# Designing a minibinder against a Knr4/Smi1-like protein

An isoleucine sits in a loop full of acidic residues, offering a greasy foothold amid negative charge. It belongs to our target, a Knr4/Smi1-like domain-containing protein from Bacteroidota, which here faces a helical minibinder of 92 residues.

Target sequence: MEIKHLNKLQENPTDGYSFNSPIPESEITELEVLFNDGKIFPHALRELMYLAGNFCYVLDYGIEDTPKKMQEFVREELKDTNQNINRPFYAIDTYNGNDQFLFIYLDEGNDPPVYQAQYYVENLGIYPITNSLSSYINDLIQRVKQGRNPF

Starting binder: MMTDEEAKELIKKGRRLARRGKSIEALEIALYVADEMLNGGVKNERILGFFLDWARALMERIKARGKNAELAEEVYKEVLKEFLERGVPPRR

The two are predicted to dock like this:
């Protein structure tokens, strides 16, 4: 896979952090079938999955052990709160014990903006927090290099 | 002994109870899970870290409502104390 957006995520983690754990391209394709109606994911998301889909040292995938289960967990929580996101989306990070999650829409280009959602807020309180997935991840990598906690 | 899967299911149950406003029941789940995980049933750092983050968020949300605020603080203080004694600090 060509890495166009997440070149910094290919670098070794800062001392004290674990190495990323990828998923195979066949699993990326399965996720595209399940969550994007068979359409190809944004290229930056495919890169994230290829480099760090099972574990990423600057992201929190929550309590579940696989990308599929993470996406299902988010969808179950939306259903339980009688809320929804009416567009194809993919959750990339969790916060506050998963009371908040960060996500991308799968139809906003190859390096799409990152949004936040909160289950306790009516209509999820959705707004963009960064202009692109790559800038979000690069900012977290920089925080870690500066001795700051990325979570 | 509590397994990783049992811990995950109880945490999910506690989260659902909290969302439905069943604060006392959610706090009871948090105490039970903390005690069972730390008494040697669960060693998984991902689950332990997630749980401690959730317990803090649960306490803050209950406090924001006002009712049961003091109980929520006491539950979180006890959970945090036990986690720190076992070398599992908050991620924040």
């Amino acid at each position: 896979m060509e890495i166009k957006h997440l070149n910094k995520l290919q670098e070794n983690p800062t001392d004290g952090y674990s190495f990323n754990s990828p998923i195979p391209e066949s699993e990326i394709t399965e996720l595209e079938v399940l969550f994007n109606d068979g359409k190809i994911f944004p290229h930056a998301l495919r890169e994230l999955m290829y480099l760090a889909g099972n574990f990423c040292y600057v992201l929190d995938y929550g309590i579940e052990d696989t990308p599929k289960k993470m996406q299902e967990f988010v969808r179950e929580e939306l259903k339980d709160t009688n809320q929804n996101i009416n567009r194809p989306f993919y959750a990339i990070d969790t916060y506050n014990g998963n009371d908040q999650f960060l996500f991308i829409y799968l139809d906003e280009g190859n390096d799409p903006p990152v949004y936040q959602a909160q289950y306790y807020v009516e209509n999820l309180g959705i707004y963009p927090i960064t202009n692109s997935l790559s800038s979000y991840i690069n900012d977290l990598i920089q925080r870690v290099k500066q001795g700051r906690n990325p979570f | 002994m509590m397994t990783d899967e049992e811990a995950k299911e109880l945490i999910k149950k506690g989260r659902r109870l909290a969302r439905r406003g069943k604060s006392i029941e959610a706090l009871e789940i948090a105490l039970y899970v903390a005690d069972e995980m730390l008494n040697g049933g669960v060693k998984n750092e991902r689950i332990l870290g997630f749980f401690l983050d959730w317990a803090r968020a649960l306490m803050e949300r209950i406090k924001a409502r006002g009712k049961n605020a003091e109980l929520a603080e006491e539950v979180y203080k006890e959970v945090l104390k036990e986690f720190l004694e076992r070398g599992v600090p908050p991620r924040r």

Every structure and binding outcome here comes from prediction, not measurement. Each mutant is made from the current lead, the best design so far, and mutations always refer to the binder.

## Helix 1 and the acidic surface

We begin with p.Lys12Arg. The binder's Lys12 forms a salt bridge with target Glu64 and rests against target Phe73. For binding, the mutation is predicted to be detrimental. Arginine keeps the bridge but loses Phe73, suggesting that shape matters here as well as charge.

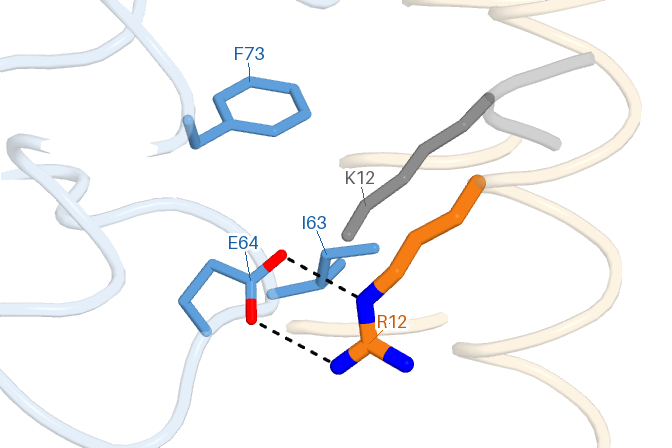
The p.Lys12Arg mutation, with the old side chain gray, the new one orange, and target Ile63, Glu64 and Phe73 blue. Here and below, any dashes link polar atoms that lie close in one sampled model; the text follows the consensus of the predictions, so the two can differ.

Next is p.Arg15Lys + p.Ile47Val + p.Met59Arg. Arg15 pairs with target Glu77 and Asp99 and hydrogen-bonds to the backbone of Gly97 and Asn98. On helix 3, Ile47 grazes target Ile63, while Met59 has no lasting contact. Against the current lead, this mutant is predicted to do better, and it takes over. Lys15 keeps Asp99 and Gly97, and binder Phe50 gains target Phe73. The slimmer lysine may fit better, though any of the mutations could contribute.

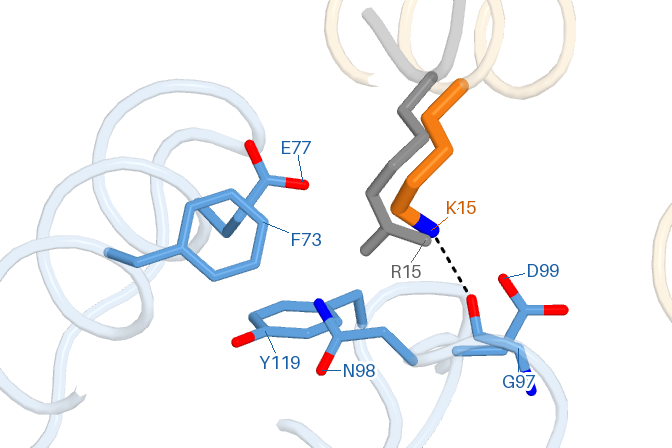
The p.Arg15Lys mutation among target Phe73, Glu77, Gly97, Asn98 and Asp99.

## Along the target's Tyr95 to Asp99 stretch

On helix 3, p.Ala57Leu replaces an alanine lying against target Asn96. In the prediction, this mutant seems to bind far less strongly than the current lead. Leucine reaches target Gly97 and Asp99 too, but binder Arg91 loses its bridge to target Asp60. The extra bulk probably nudges the binder out of position.

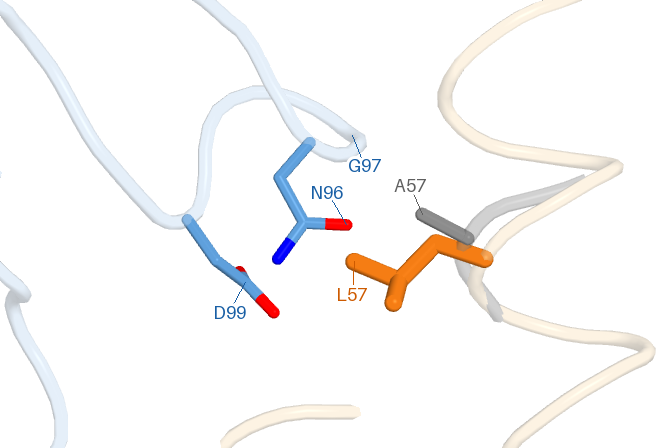
The p.Ala57Leu mutation beside target Asn96, Gly97 and Asp99.

In p.Lys12Ala + p.Trp54Leu + p.Arg92Met, the original lysine contacts target Glu64 and Phe73, the helix 3 tryptophan brushes Gly97, and the terminal arginine lies against Tyr95 and Phe151. The computed effect on binding is severely detrimental. No reliable bound arrangement emerges, so contacts cannot tell us which change is responsible.

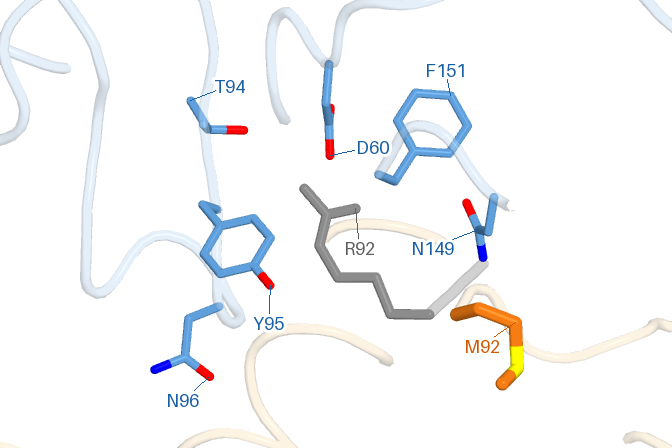
The p.Arg92Met mutation, laid onto the earlier design's pose, near target Asp60, Tyr95 and Phe151.

With p.Glu9Lys + p.Lys15Arg we return to helix 1, where Glu9 has no steady partner and Lys15 holds target Gly97 and Asp99. Compared with the current lead, the prediction is worse. Arg15 recovers target Glu77 and Asn98, a reminder that added contacts need not mean a better design.

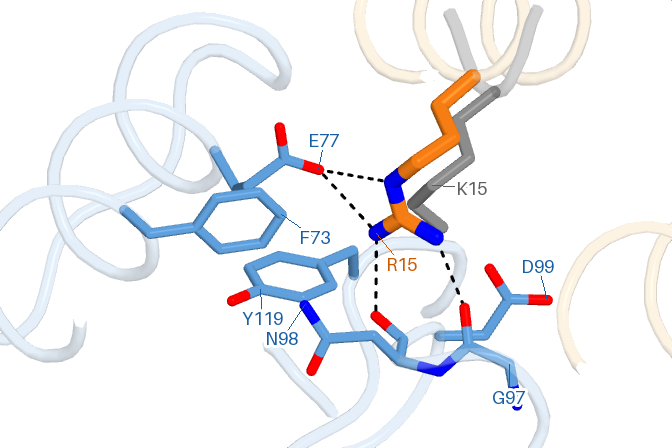
The p.Lys15Arg mutation with target Glu77, Gly97, Asn98 and Asp99.

## Helix 2 and the fringe of the interface

The pair p.Ala30Val + p.Met37Ile alters helix 2 residues that make no stable target contact. This mutant appears, by prediction, to bind more strongly than the current lead, and both mutations carry forward. Neither new residue engages the target, so the gain may come from packing within the binder.

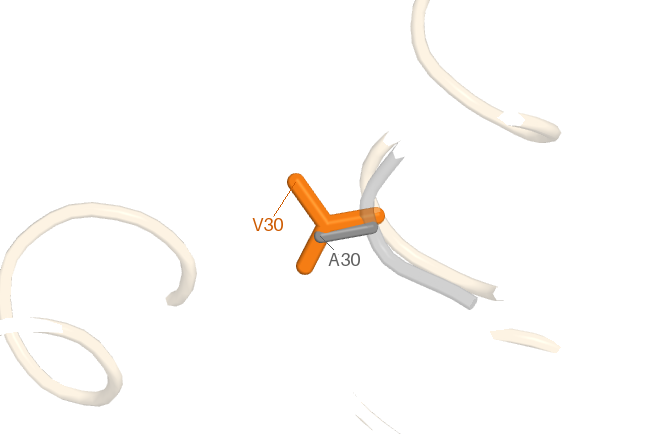
The p.Ala30Val mutation, with no target residue close enough to draw.

Now p.Val47Trp puts a large ring where valine only skims target Ile63. For binding, this is predicted to be highly detrimental. The binder has no dependable placement, perhaps because tryptophan cannot fit on this part of helix 3.

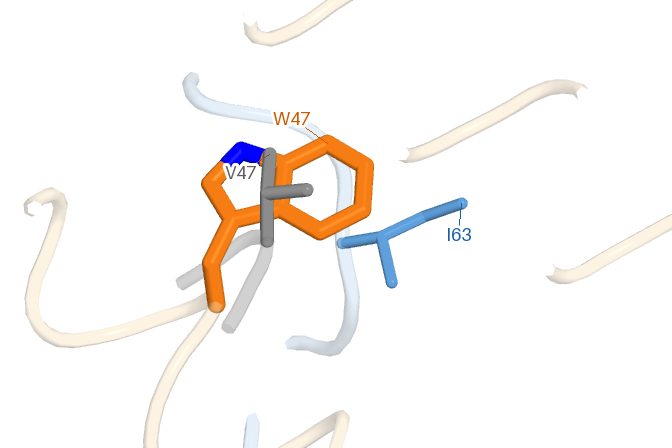
The p.Val47Trp mutation next to target Ile63.

## Between target Glu77 and Asp99

Consider p.Lys15Tyr + p.Arg61Phe. In the current lead, Lys15 bridges target Glu77 and Asp99 and also contacts Phe73 and Gly97. Arg61, on helix 3, pairs with target Asp99 and leans on Tyr120. The mutant comes out worse in the computed comparison. Tyr15 hydrogen-bonds to Glu77 and lies against Phe73 and Asn98, while Phe61 has no steady partner. Losing the salt bridges is a likely cost.

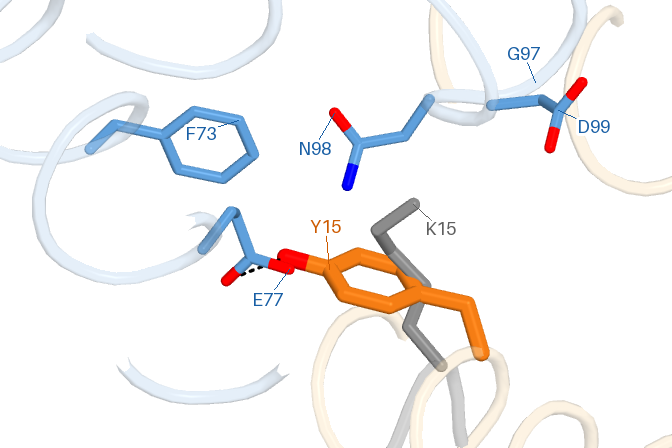
The p.Lys15Tyr mutation among target Phe73, Glu77, Asn98 and Asp99.

The mutant p.Lys15Arg + p.Asp35Glu changes that same bridging lysine, plus a helix 2 aspartate without regular target contact. It seems to bind less strongly than the current lead in the model. Arg15 keeps target Glu77 and Gly97 but lacks Asp99 and Phe73. Its broad tip may suit this spot less well than lysine's compact amine.

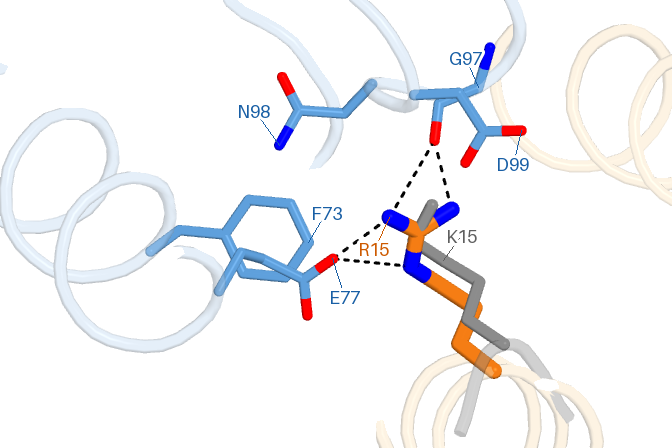
The p.Lys15Arg mutation facing target Phe73, Glu77, Gly97 and Asp99.

In p.Lys15Leu + p.Arg46Ala + p.Arg61Lys, the binder's partners for Asp99 change along with Arg46, which reaches from helix 3 to target Asp65 and the backbone of Asn54 and Glu64. The predicted effect on binding is detrimental. Lys61 preserves the arginine's contacts, but Leu15 only rests on target Asn98, and Ala46 just brushes Gly62 and Ile63. Lost polar contacts at binder positions 15 and 46 are the likelier cause.

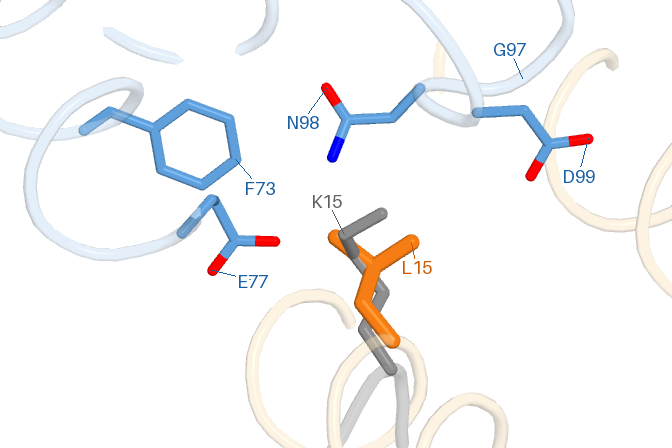
The p.Lys15Leu mutation near target Glu77, Asn98 and Asp99.

## The tail and the helical face

At the binder's tail, p.Arg91Val + p.Arg92Lys replaces arginines that both pair with target Asp60 and between them touch Thr94, Tyr95, Asn149 and Phe151. Against the current lead, the prediction is far worse. Val91 lets go and Lys92 scarcely reaches Phe151, suggesting that the tail serves as an anchor.

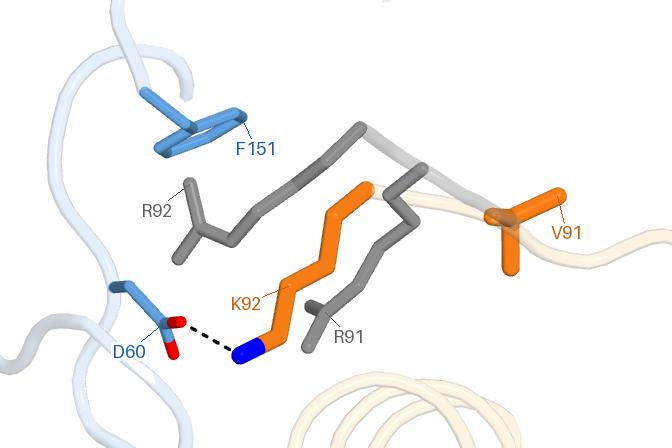
The p.Arg91Val + p.Arg92Lys mutations near target Asp60 and Phe151, with the old binder laid onto the new pose.

Next comes p.Arg16Lys + p.Arg19Glu + p.Phe50Ser. On helix 1, Arg16 grazes target Asp80, and Arg19 bridges Glu77 and Asp80. On helix 3, Phe50 nestles among target Gly62, Ile63, Phe73, Gly97 and Asn98. This mutant is expected to bind far less strongly than the current lead, and no trustworthy complex emerges. Charge repulsion at position 19 and loss of the ring are both plausible causes.

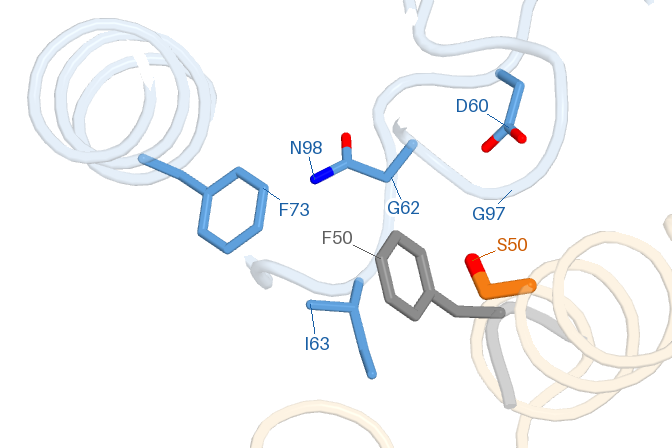
The p.Phe50Ser mutation amid target Gly62, Ile63, Phe73, Gly97 and Asn98.

The mutation p.Ala18Gly trims a helix 1 residue with no persistent target contact. For binding, it is predicted to be beneficial, and this mutant becomes the current lead. Glycine gains no partner, and the tail loses its Arg91 bond to target Asn149 and its Arg92 links to Asp60 and Thr94. The contacts do not explain the gain.

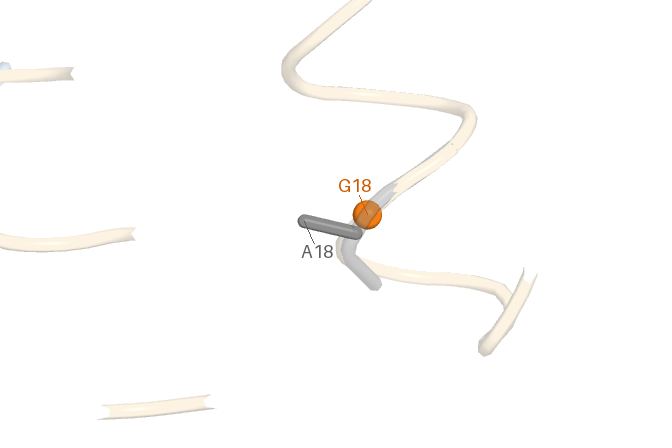
The p.Ala18Gly mutation, with no target residue near enough to show.

## Helix 3 and its neighbours

In p.Arg46Lys + p.Asn68Asp, the original arginine bonds to the target backbone at Asn54 and Glu64 and lies along Ile63 and Asp65. Asn68 sits in a binder loop without a steady target partner. Relative to the current lead, the computed result is worse. Lys46 retains only the Glu64 bond, probably because it cannot span the site as arginine does.

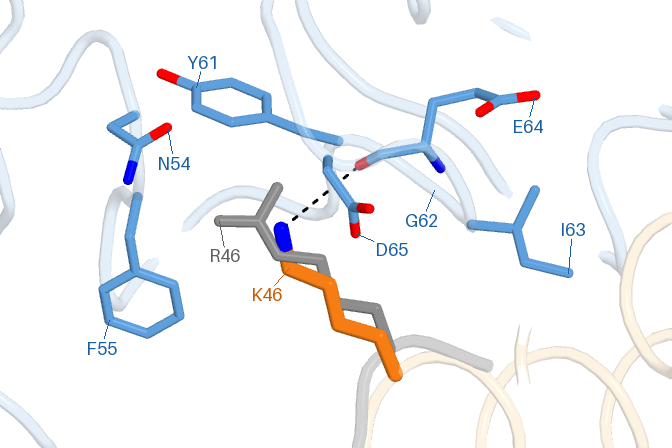
The p.Arg46Lys mutation beside target Asn54, Ile63, Glu64 and Asp65.

Now p.Asp35Glu appears alone, at a helix 2 position outside the interface. The mutant seems, in the model, to bind about as strongly as the current lead, which stays. Glu35 makes no steady contact either. This points to p.Lys15Arg as the likely problem in their earlier pairing.

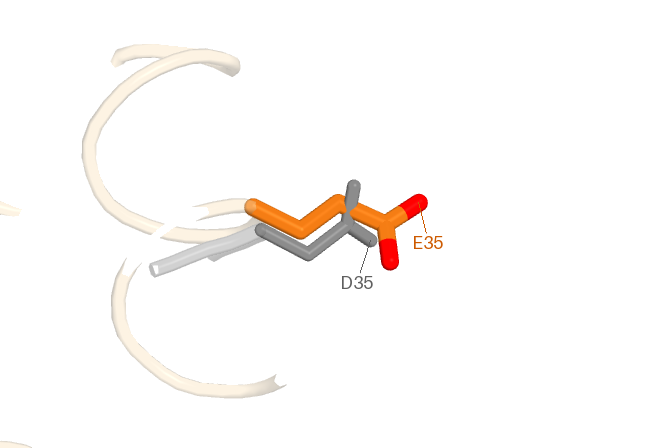
The p.Asp35Glu mutation, with no target residue within drawing range.

With p.Phe50Ile, a branched hydrophobic side chain replaces the ring lying among target Gly62, Ile63, Phe73, Gly97 and Asn98. The predicted effect on binding is severely detrimental, and no convincing pose remains. Greasiness alone appears insufficient, and the ring's reach and flatness probably matter.

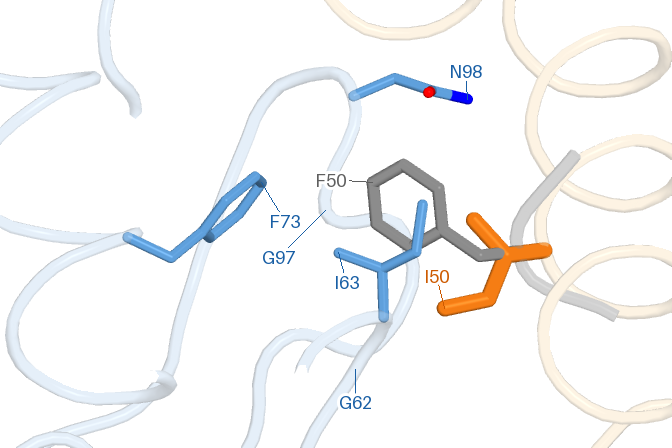
The p.Phe50Ile mutation surrounded by target Gly62, Ile63, Phe73, Gly97 and Asn98.

## The whole interface

The best design overall carries p.Arg15Lys + p.Ala18Gly + p.Ala30Val + p.Met37Ile + p.Ile47Val + p.Met59Arg. It is predicted to be far better than the start, with a confidently modelled interface.

Final binder: MMTDEEAKELIKKGKRLGRRGKSIEALEIVLYVADEILNGGVKNERVLGFFLDWARALRERIKARGKNAELAEEVYKEVLKEFLERGVPPRR

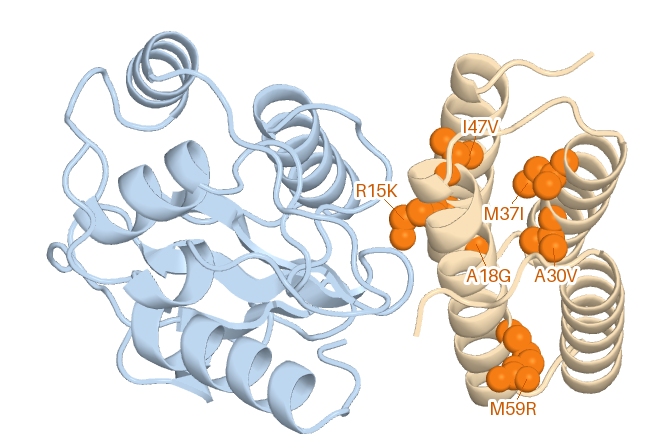
The final complex, with the target pale blue, the binder pale orange, and side chains that differ from the start as orange spheres.

The predictions favor an aromatic centre ringed by positive charge. At the centre is binder Phe50, against target Ile63, Phe73 and the nearby glycines. On helix 1, they prefer lysine at position 12 for target Glu64 and at 15 for Glu77 and Asp99. Arg46 along the target backbone, positive residues at 19 and 61, and an arginine tail near target Asp60 also look valuable, though that evidence comes from combined mutations.

Small changes away from the interface can help, but the predictions argue against bulk at binder positions 47 and 57, losing the ring at 50, and treating lysine and arginine as interchangeable.